# Side-chain swaps in a nanobody against a DUF4280 protein

The target is a DUF4280 domain-containing protein from Negativicutes, and the sequence shown may be one domain of it. The site consists of two short stretches of strand and the loops around them.

Target: MSKEYMTAMAMIKCSGATAPVPIPIQCPISHGVISCKTHLPLLNANDHIPLTNIMAFGTCKLIPPTPAGPAPCVPAIIMAWKSCDMHYFVGGAPALTKDSFLTCTFGGTIKFQ

Starting nanobody: EVQLQASGGGLVQAGGSLRLSCAASGRTFRTVIMAWFRQAPGKEREFVTAIGWRPDQTSYTDSVKGRFTISRDNAKNTVYLEMNSLKPEDTAVYYCATVLAGRGVSVEDPSQWGYWGQGTQVTVSS

Predicted structure:
């Protein structure tokens, strides 16, 4: 049974974001596998780098607020994606599926929409 | 061009343990994923395990989960397979493999692996 593999520009959301607005995941340097459907690069478990793959989700309710309001999101992700397809490797690491997720060090969970 | 040398096979009684090594040489900077396959007499070559660059990026066939552990030493360009609780059905020639420089790899398909070692015999007696 084939799985749907996630590509660059797929929408992701963080459970810690104050507004529920998803953002597109980035893959500026392709691993060499391109989706026939979207023409965008497939992702792998290593695509968790702040400000390269994962951009800020606006403001965060898990970081202590400032006097000016909710703290800005600072993506703090040091662990690789979990729940990847261990039977299909892209660029030397397992491919991401719709069930794949990350955990931010502030406690937020990042998932595909 | 990559050369792979598998070693560490031998004869062992059921329930015993072995550790296989696969040393890569040549232009190894292009090999980021390594795998072990095995072939018993009269059977097709079958996938055993694979490892990516990170030590937790591993895949195992179901029959070896919990008994076999793949690891790698990137400084030595060497991959290890620790085999515990060996069974007679584990008897096979074990091959290590890496990709050609391919983009996507379905790990269980031997045709997607371009460089192969000569293999090392593992024999498990009952």
């Amino acid at each position: 049974m084939s799985k749907e593999y996630m590509t660059a520009m797929a929408m992701i959301k963080c459970s810690g974001a104050t507004a529920p607005v998803p953002i597109p995941i980035q893959c500026p340097i392709s691993h060499g596998v391109i989706s026939c459907k979207t023409h965008l690069p497939l992702l792998n478990a290593n695509d968790h780098i702040p400000l390269t793959n994962i951009m800020a989700f606006g403001t965060c309710k898990l970081i202590p607020p400032t006097p000016a309001g909710p703290a800005p999101c600072v993506p703090a992700i040091i662990m690789a994606w979990k729940s990847c397809d261990m039977h299909y490797f892209v660029g030397g690491a397992p491919a991401l599926t719709k069930d794949s997720f990350l955990t931010c060090t502030f406690g937020g969970t990042i998932k595909f929409q | 061009e990559v050369q792979l040398q598998a070693s560490g096979g031998g004869l062992v009684q059921a329930g015993g343990s072995l550790r296989l090594s696969c040393a890569a040489s040549g232009r190894t900077f292009r090999t980021v994923i390594m795998a072990w396959f095995r072939q018993a007499p009269g059977k097709e070559r079958e996938f055993v395990t694979a490892i990516g660059w990170r030590p937790d990026q591993t895949s195992y066939t179901d029959s070896v989960k919990g008994r076999f552990t793949i690891s790698r030493d990137n400084a030595k360009n060497t991959v290890y397979l620790e085999m515990n609780s060996l069974k007679p059905e584990d008897t096979a020639v074990y091959y290590c493999a890496t990709v050609l420089a391919g983009r996507g790899v379905s790990v269980e398909d031997p045709s997607q692996w371009g460089y192969w070692g000569q293999g090392t015999q593992v024999t498990v007696s009952s």

Numbering is sequential along each chain and follows no antibody scheme. Every effect reported here, like every structure, is computed rather than measured.

Initially, the nanobody's CDR3 makes backbone hydrogen bonds with target His87, Phe89 and Gly91, while CDR2 reaches target Asn46, His48 and Met86. Swapped residues always belong to the nanobody, and their contact partners to the target. Each step is compared with the baseline, the best design so far.

## Step 1: V107F

Val107 in CDR3 pairs its backbone with target His87 and packs against His87 and Phe89. The predicted effect of phenylalanine is negative. No reliable pose emerges, perhaps because the ring is too large for the space valine fills.

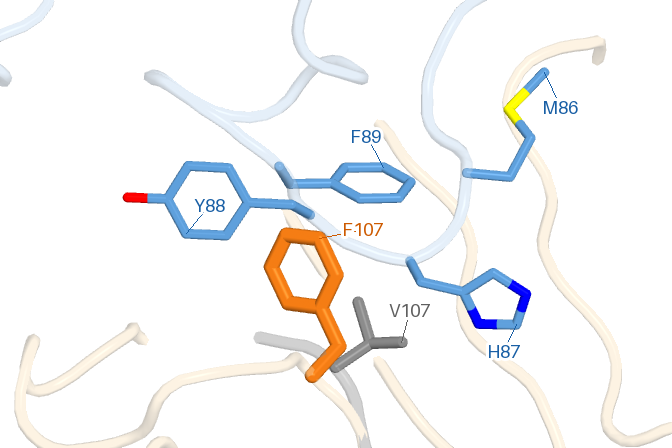
V107F laid onto the earlier pose near target His87 and Phe89, with the old side chain gray, the new one orange and target residues blue. Here and below, any dashes link polar atoms that lie close in one sampled model; the text goes by what most predictions agree on, which may be fewer bonds.

## Step 2: G52M and R54I

In CDR2, Gly52 grazes target Phe89 and Gly92, while Arg54 hydrogen-bonds to Asn46 and His48 and rests on His48 and Ala80. Together the swaps have a negative predicted effect, and the pose becomes uncertain. Isoleucine cannot make arginine's side-chain hydrogen bonds, though methionine may also contribute.

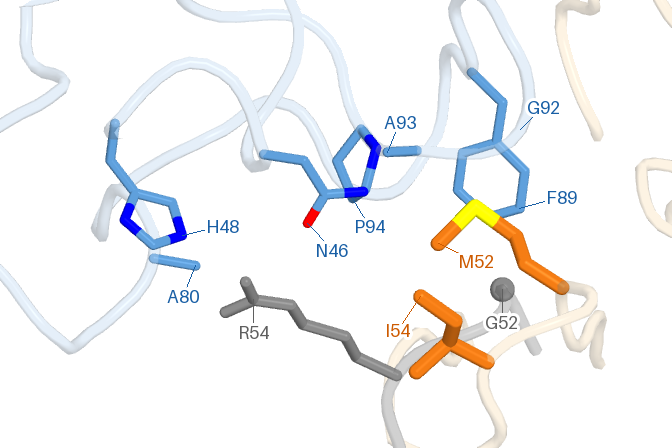
G52M and R54I with target Asn46, His48, Phe89 and Gly92.

## Step 3: G104F

Gly104 in CDR3 lies in light contact with target Val33, Tyr88 and Phe89. With phenylalanine, the predicted effect is negative. The nanobody cannot be placed with confidence, which suggests that the ring crowds this hydrophobic patch.

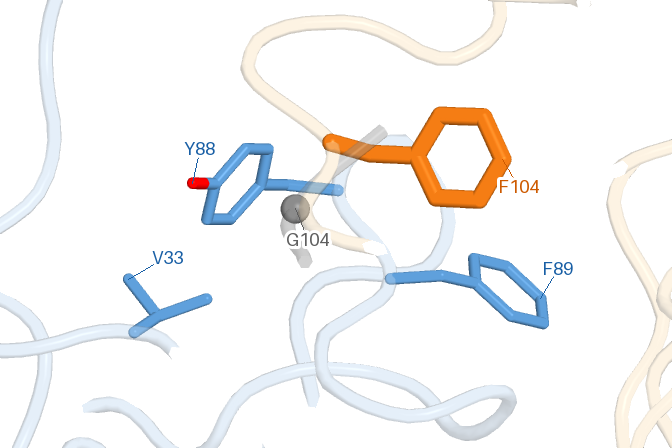
G104F laid onto the earlier pose beside target Val33, Tyr88 and Phe89.

## Step 4: W53R

Trp53 in CDR2 only brushes target Gly92. The predicted effect of arginine is positive, and W53R enters the baseline. Arg53 hydrogen-bonds to the backbone of Gly91, pairs its own backbone with Gly92 and packs against that residue. A flexible polar side chain probably suits this exposed glycine backbone better than a rigid indole.

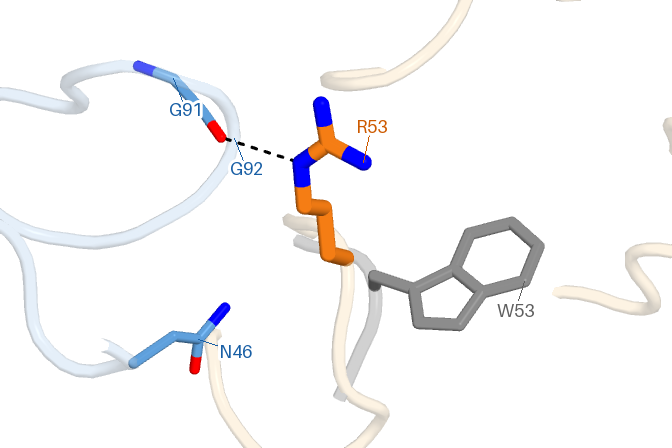
W53R with target Asn46, Gly91 and Gly92.

## Step 5: G104F with Arg53 present

Phenylalanine again replaces Gly104, which now skims target Val90 as well as Val33, Tyr88 and Phe89. The predicted effect is strongly negative. Again there is no dependable pose, consistent with too little room for a ring.

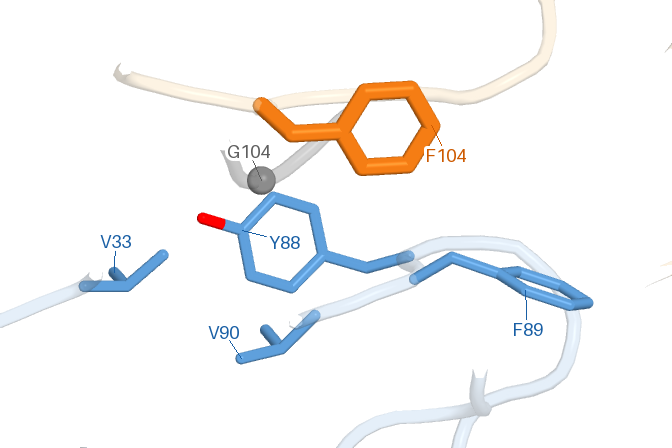
G104F laid onto the earlier pose near target Val33, Tyr88 and Val90.

## Step 6: D56T and G104A

Asp56 in CDR2 has marginal contact with target Met86, and Gly104 lies over the Val33 patch. The pair has a large negative predicted effect and leaves the pose unresolved. The slight original contacts do not explain this, and neither swap can be singled out.

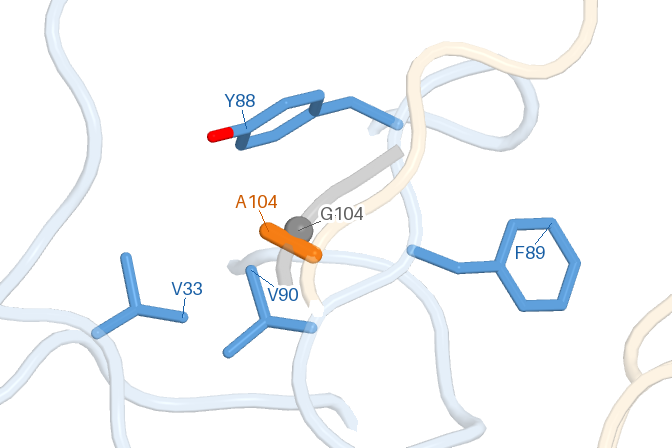
G104A beside target Val33, Tyr88, Phe89 and Val90.

## Step 7: Q57E and E108Q

Gln57 in CDR2 hydrogen-bonds to target Asn46 and lies against Ala93 and Pro94, while Glu108 in CDR3 hydrogen-bonds to and packs on His87. The predicted effect is sharply negative, with no trustworthy pose. Both swaps preserve shape, so altered charge or hydrogen bonding at either position is the likely cause.

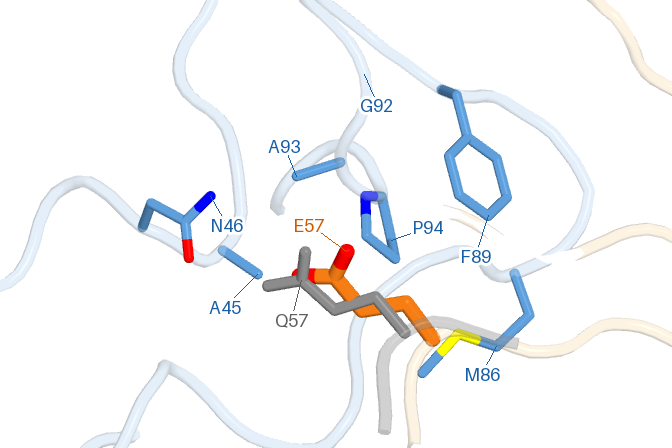
Q57E with target Asn46, Ala93 and Pro94.

## Step 8: V107Q

Glutamine replaces Val107, which sits against target His87 and Phe89. A strongly negative predicted effect follows, and the model settles on no arrangement. With the phenylalanine result, this suggests that the position needs a compact nonpolar side chain.

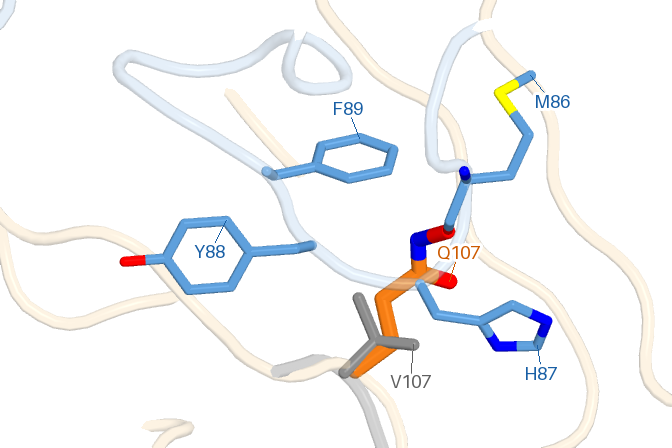
V107Q beside target His87 and Phe89.

## Step 9: S106G

Ser106 in CDR3 lightly touches target His87 and Tyr88. For glycine, the predicted effect is negative. The nanobody adopts a different pose, in which Gly106 just reaches target Ile49. Added flexibility may loosen the segment that pairs with the target strand.

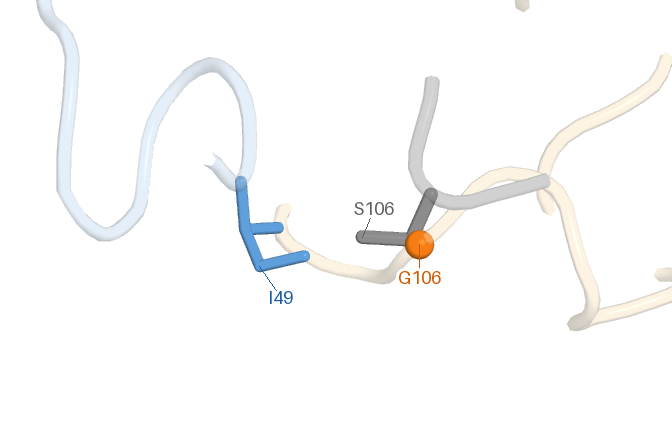
S106G near target Ile49, with the old binder laid onto the new pose.

## Step 10: G52Y and E108T

Gly52 sits close to target Phe89 and Gly92, and Glu108 hydrogen-bonds to His87. The combined predicted effect is negative.

Tyr52 hydrogen-bonds to the Met86 backbone and packs on Phe89, Gly92, Ala93 and Pro94, and neighboring residues gain contacts with Ala80, Met86 and His87. However, Thr108 scarcely reaches His87, Arg53 loses its hold on Gly92, and Gln57 loses its bond to Asn46. The added contacts apparently fail to make up for these losses.

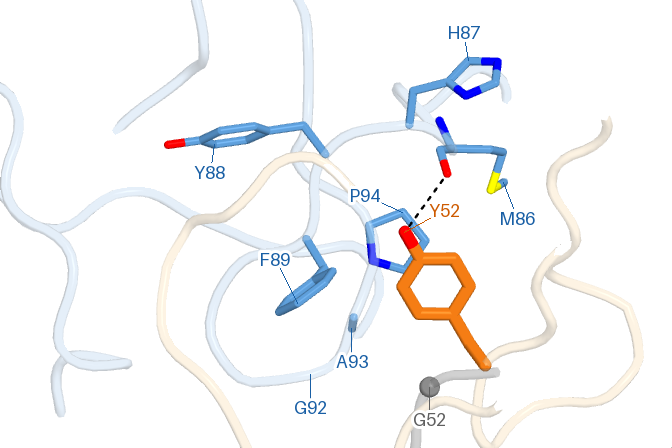
G52Y with target Met86, Phe89, Gly92, Ala93 and Pro94.

## Step 11: R53V and E108R

Arg53 engages target Gly91 and Gly92, and Glu108 engages His87. The predicted effect is negative and large, with no credible pose. Valine lacks a polar side chain, and arginine reverses the charge beside His87, so either could be responsible.

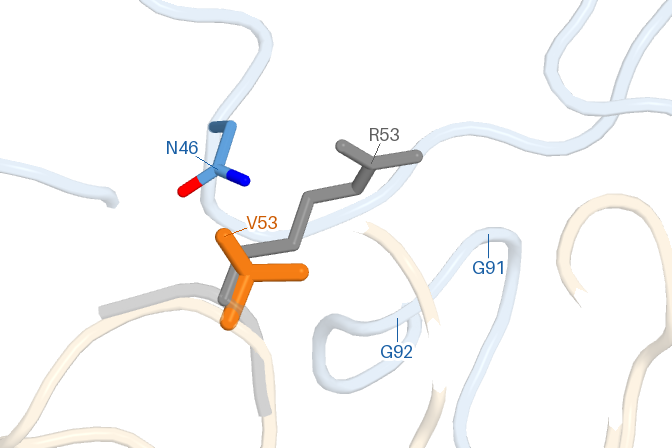
R53V near target Asn46, Gly91 and Gly92.

## Step 12: V105S and E108Q

Val105 in CDR3 pairs its backbone with target Phe89, and Glu108 bonds to His87. These swaps give a strongly negative predicted effect and an undetermined pose. Serine favors strand geometry less than valine does, but E108Q, shared with step 7, is an equally plausible cause.

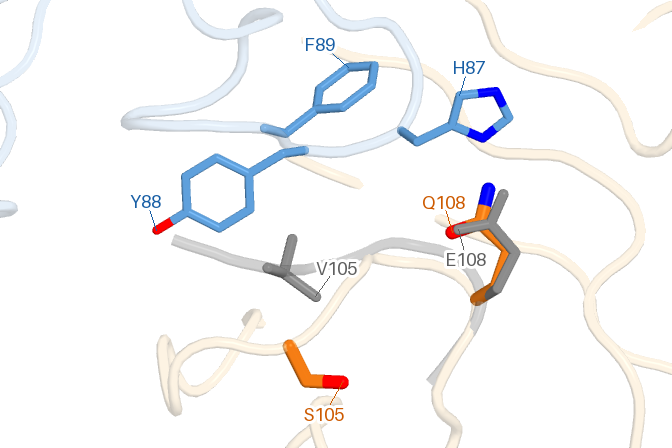
V105S and E108Q laid onto the earlier pose along target His87, Tyr88 and Phe89.

## Step 13: V32T and I33A

In CDR1, Val32 has no consistent target contact, while Ile33 packs on target Phe89 and Gly92. The predicted effect is positive, and both swaps are carried forward. Thr32 still has no stable partner, Ala33 packs on Phe89 alone, and nanobody Ala50 now also meets Phe89. A smaller residue 33 may let the ring settle deeper, although the swaps are not tested separately.

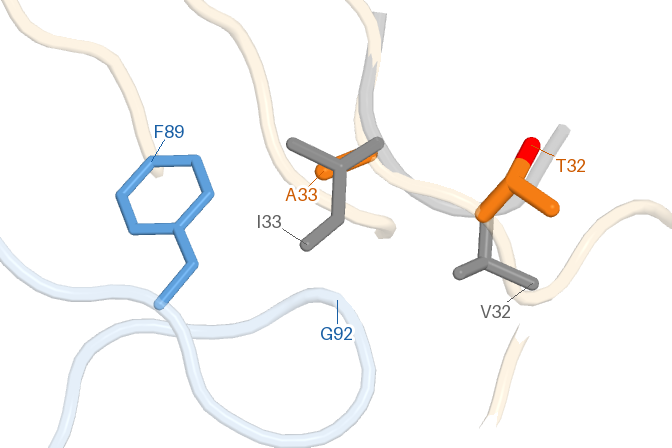
V32T and I33A with target Phe89 and Gly92.

## Step 14: R54F

Arg54 hydrogen-bonds to and packs against target Asn46 and His48. Phenylalanine has a negative predicted effect. It keeps only the packing on Asn46, and Arg53 stops packing on Gly92. As in step 2, a hydrophobic side chain seems a poor match for this polar pair.

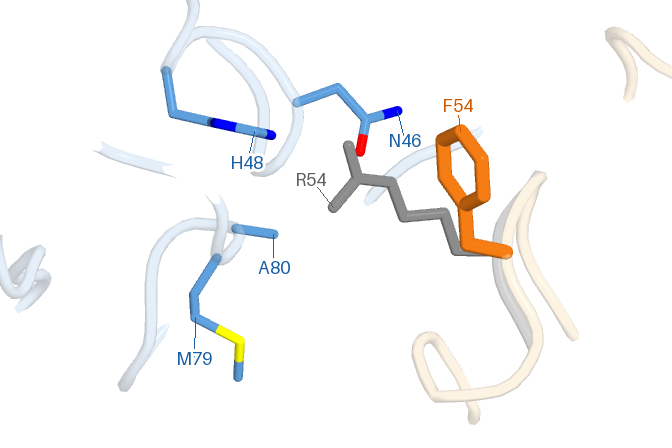
R54F near target Asn46, His48 and Ala80.

## Step 15: R53V and V107S

Arg53 pairs with and packs on target Gly92, while Val107 lies against His87 and Phe89. The predicted effect is heavily negative, and no convincing complex forms. Serine would remove nonpolar packing at position 107, but R53V also appears in step 11 and may share the responsibility.

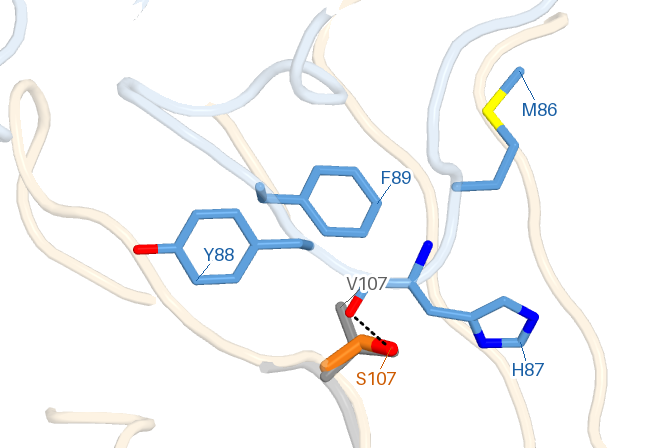
V107S beside target His87 and Phe89.

## Step 16: S59D and V105F

Ser59 in CDR2 packs on target Met86 and hydrogen-bonds to its backbone, and Val105 pairs with Phe89. The result is a large negative predicted effect without a reliable pose. Aspartate cannot donate a hydrogen bond as serine does, and phenylalanine may crowd the paired strands; their contributions cannot be separated.

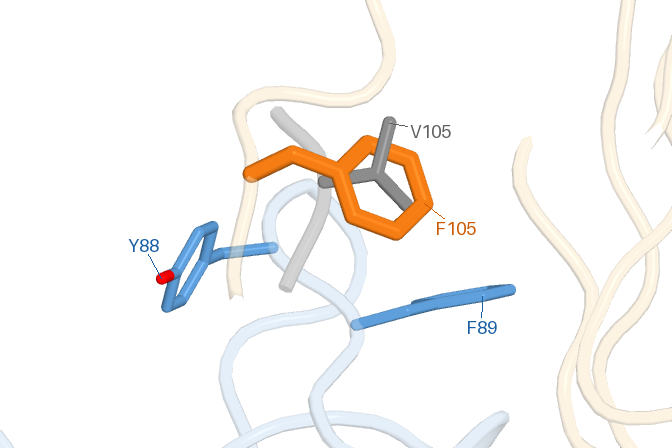
V105F laid onto the earlier pose beside target Tyr88 and Phe89.

## Step 17: R53N

Asparagine replaces Arg53, which packs on target Gly92 and pairs with its backbone. The predicted effect is essentially neutral, and the baseline keeps arginine. Asn53 retains the backbone bond and trades the packing for a hydrogen bond to Asn46, suggesting that positive charge is dispensable here.

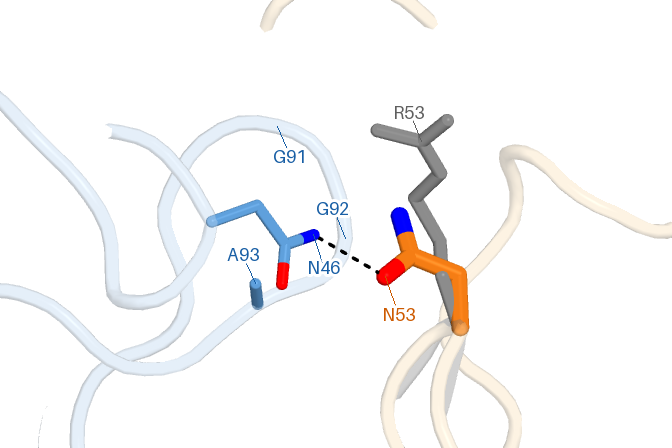
R53N with target Asn46, Gly91 and Gly92.

## Step 18: S106R

Ser106 makes only glancing contact with target His87 and Tyr88. With arginine the predicted effect is positive, and S106R joins the baseline. Arg106 forms a salt bridge with Asp85, hydrogen-bonds to Tyr5 and packs on Tyr88, although Arg54 stops packing on Asn46. The long, charged side chain probably helps by reaching partners beyond serine's range.

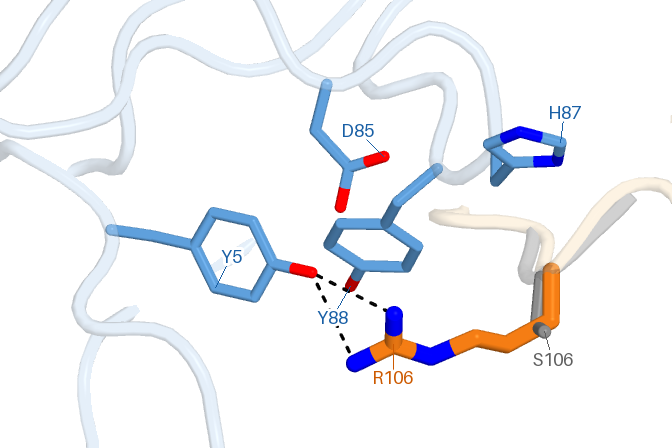
S106R with target Tyr5, Asp85 and Tyr88.

## Step 19: F29S and G104A

Phe29 in CDR1 has no lasting target contact, and Gly104 skims target Val33, Tyr88, Phe89 and Val90. The predicted effect is positive, and both swaps are kept.

Ser29 also makes no regular contact, whereas Ala104 packs on Val33, Tyr88 and Val90. Elsewhere, Arg53 bonds to the Gly91 backbone, Arg54 regains its packing on Asn46, and Ser59 bonds to His87. A methyl group plausibly fits where a ring does not. However, G104A is never tested alone, and the opposite outcome in step 6 could reflect D56T or the earlier baseline.

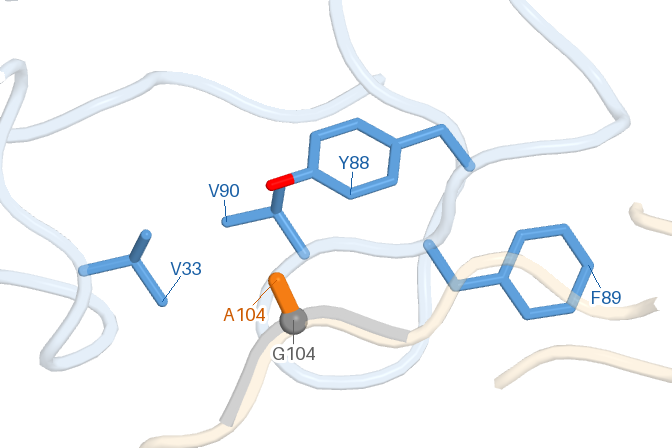
G104A with target Val33, Tyr88 and Val90.

## The resulting design

The best design carries F29S, V32T, I33A, W53R, G104A and S106R. Its modelled interface is confident, and the predicted effect relative to the start is strongly positive.

Final nanobody: EVQLQASGGGLVQAGGSLRLSCAASGRTSRTTAMAWFRQAPGKEREFVTAIGRRPDQTSYTDSVKGRFTISRDNAKNTVYLEMNSLKPEDTAVYYCATVLAGRAVRVEDPSQWGYWGQGTQVTVSS

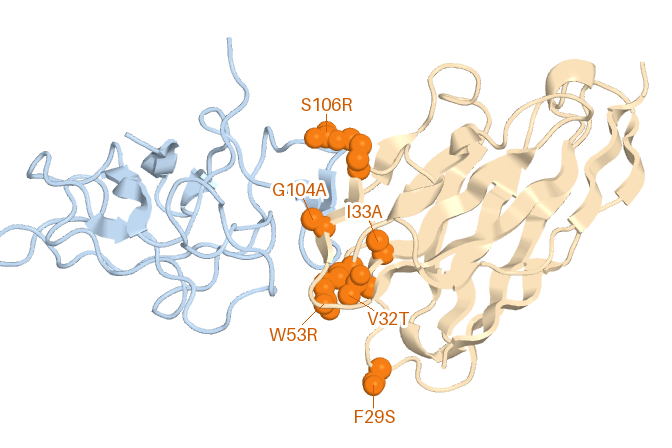
The final complex, with the target pale blue, the nanobody pale orange and side chains that differ from the start as orange spheres.

## What the target wants from a binder

The predictions favor a CDR3 that runs along the target strand, with nanobody Arg103, Val105 and Val107 making backbone bonds to target Gly91, Phe89 and His87. Along this segment they favor a small side chain at 104, arginine at 106 to reach target Asp85 and Tyr5, and compact, nonpolar valine at 107. Val105 and Glu108 appear worth keeping, although both are changed only alongside other swaps.

In CDR2, the predictions favor polar residues: arginine or asparagine at 53 beside target Gly92, arginine at 54 for Asn46 and His48, and, less certainly, the original Gln57 and Ser59. Alanines at 33 and 50 accommodate target Phe89.

The predictions argue against phenylalanine at 104 or 107, polar residues at 107, glycine at 106, hydrophobic replacements at 54, and added contacts that come at the cost of existing hydrogen bonds.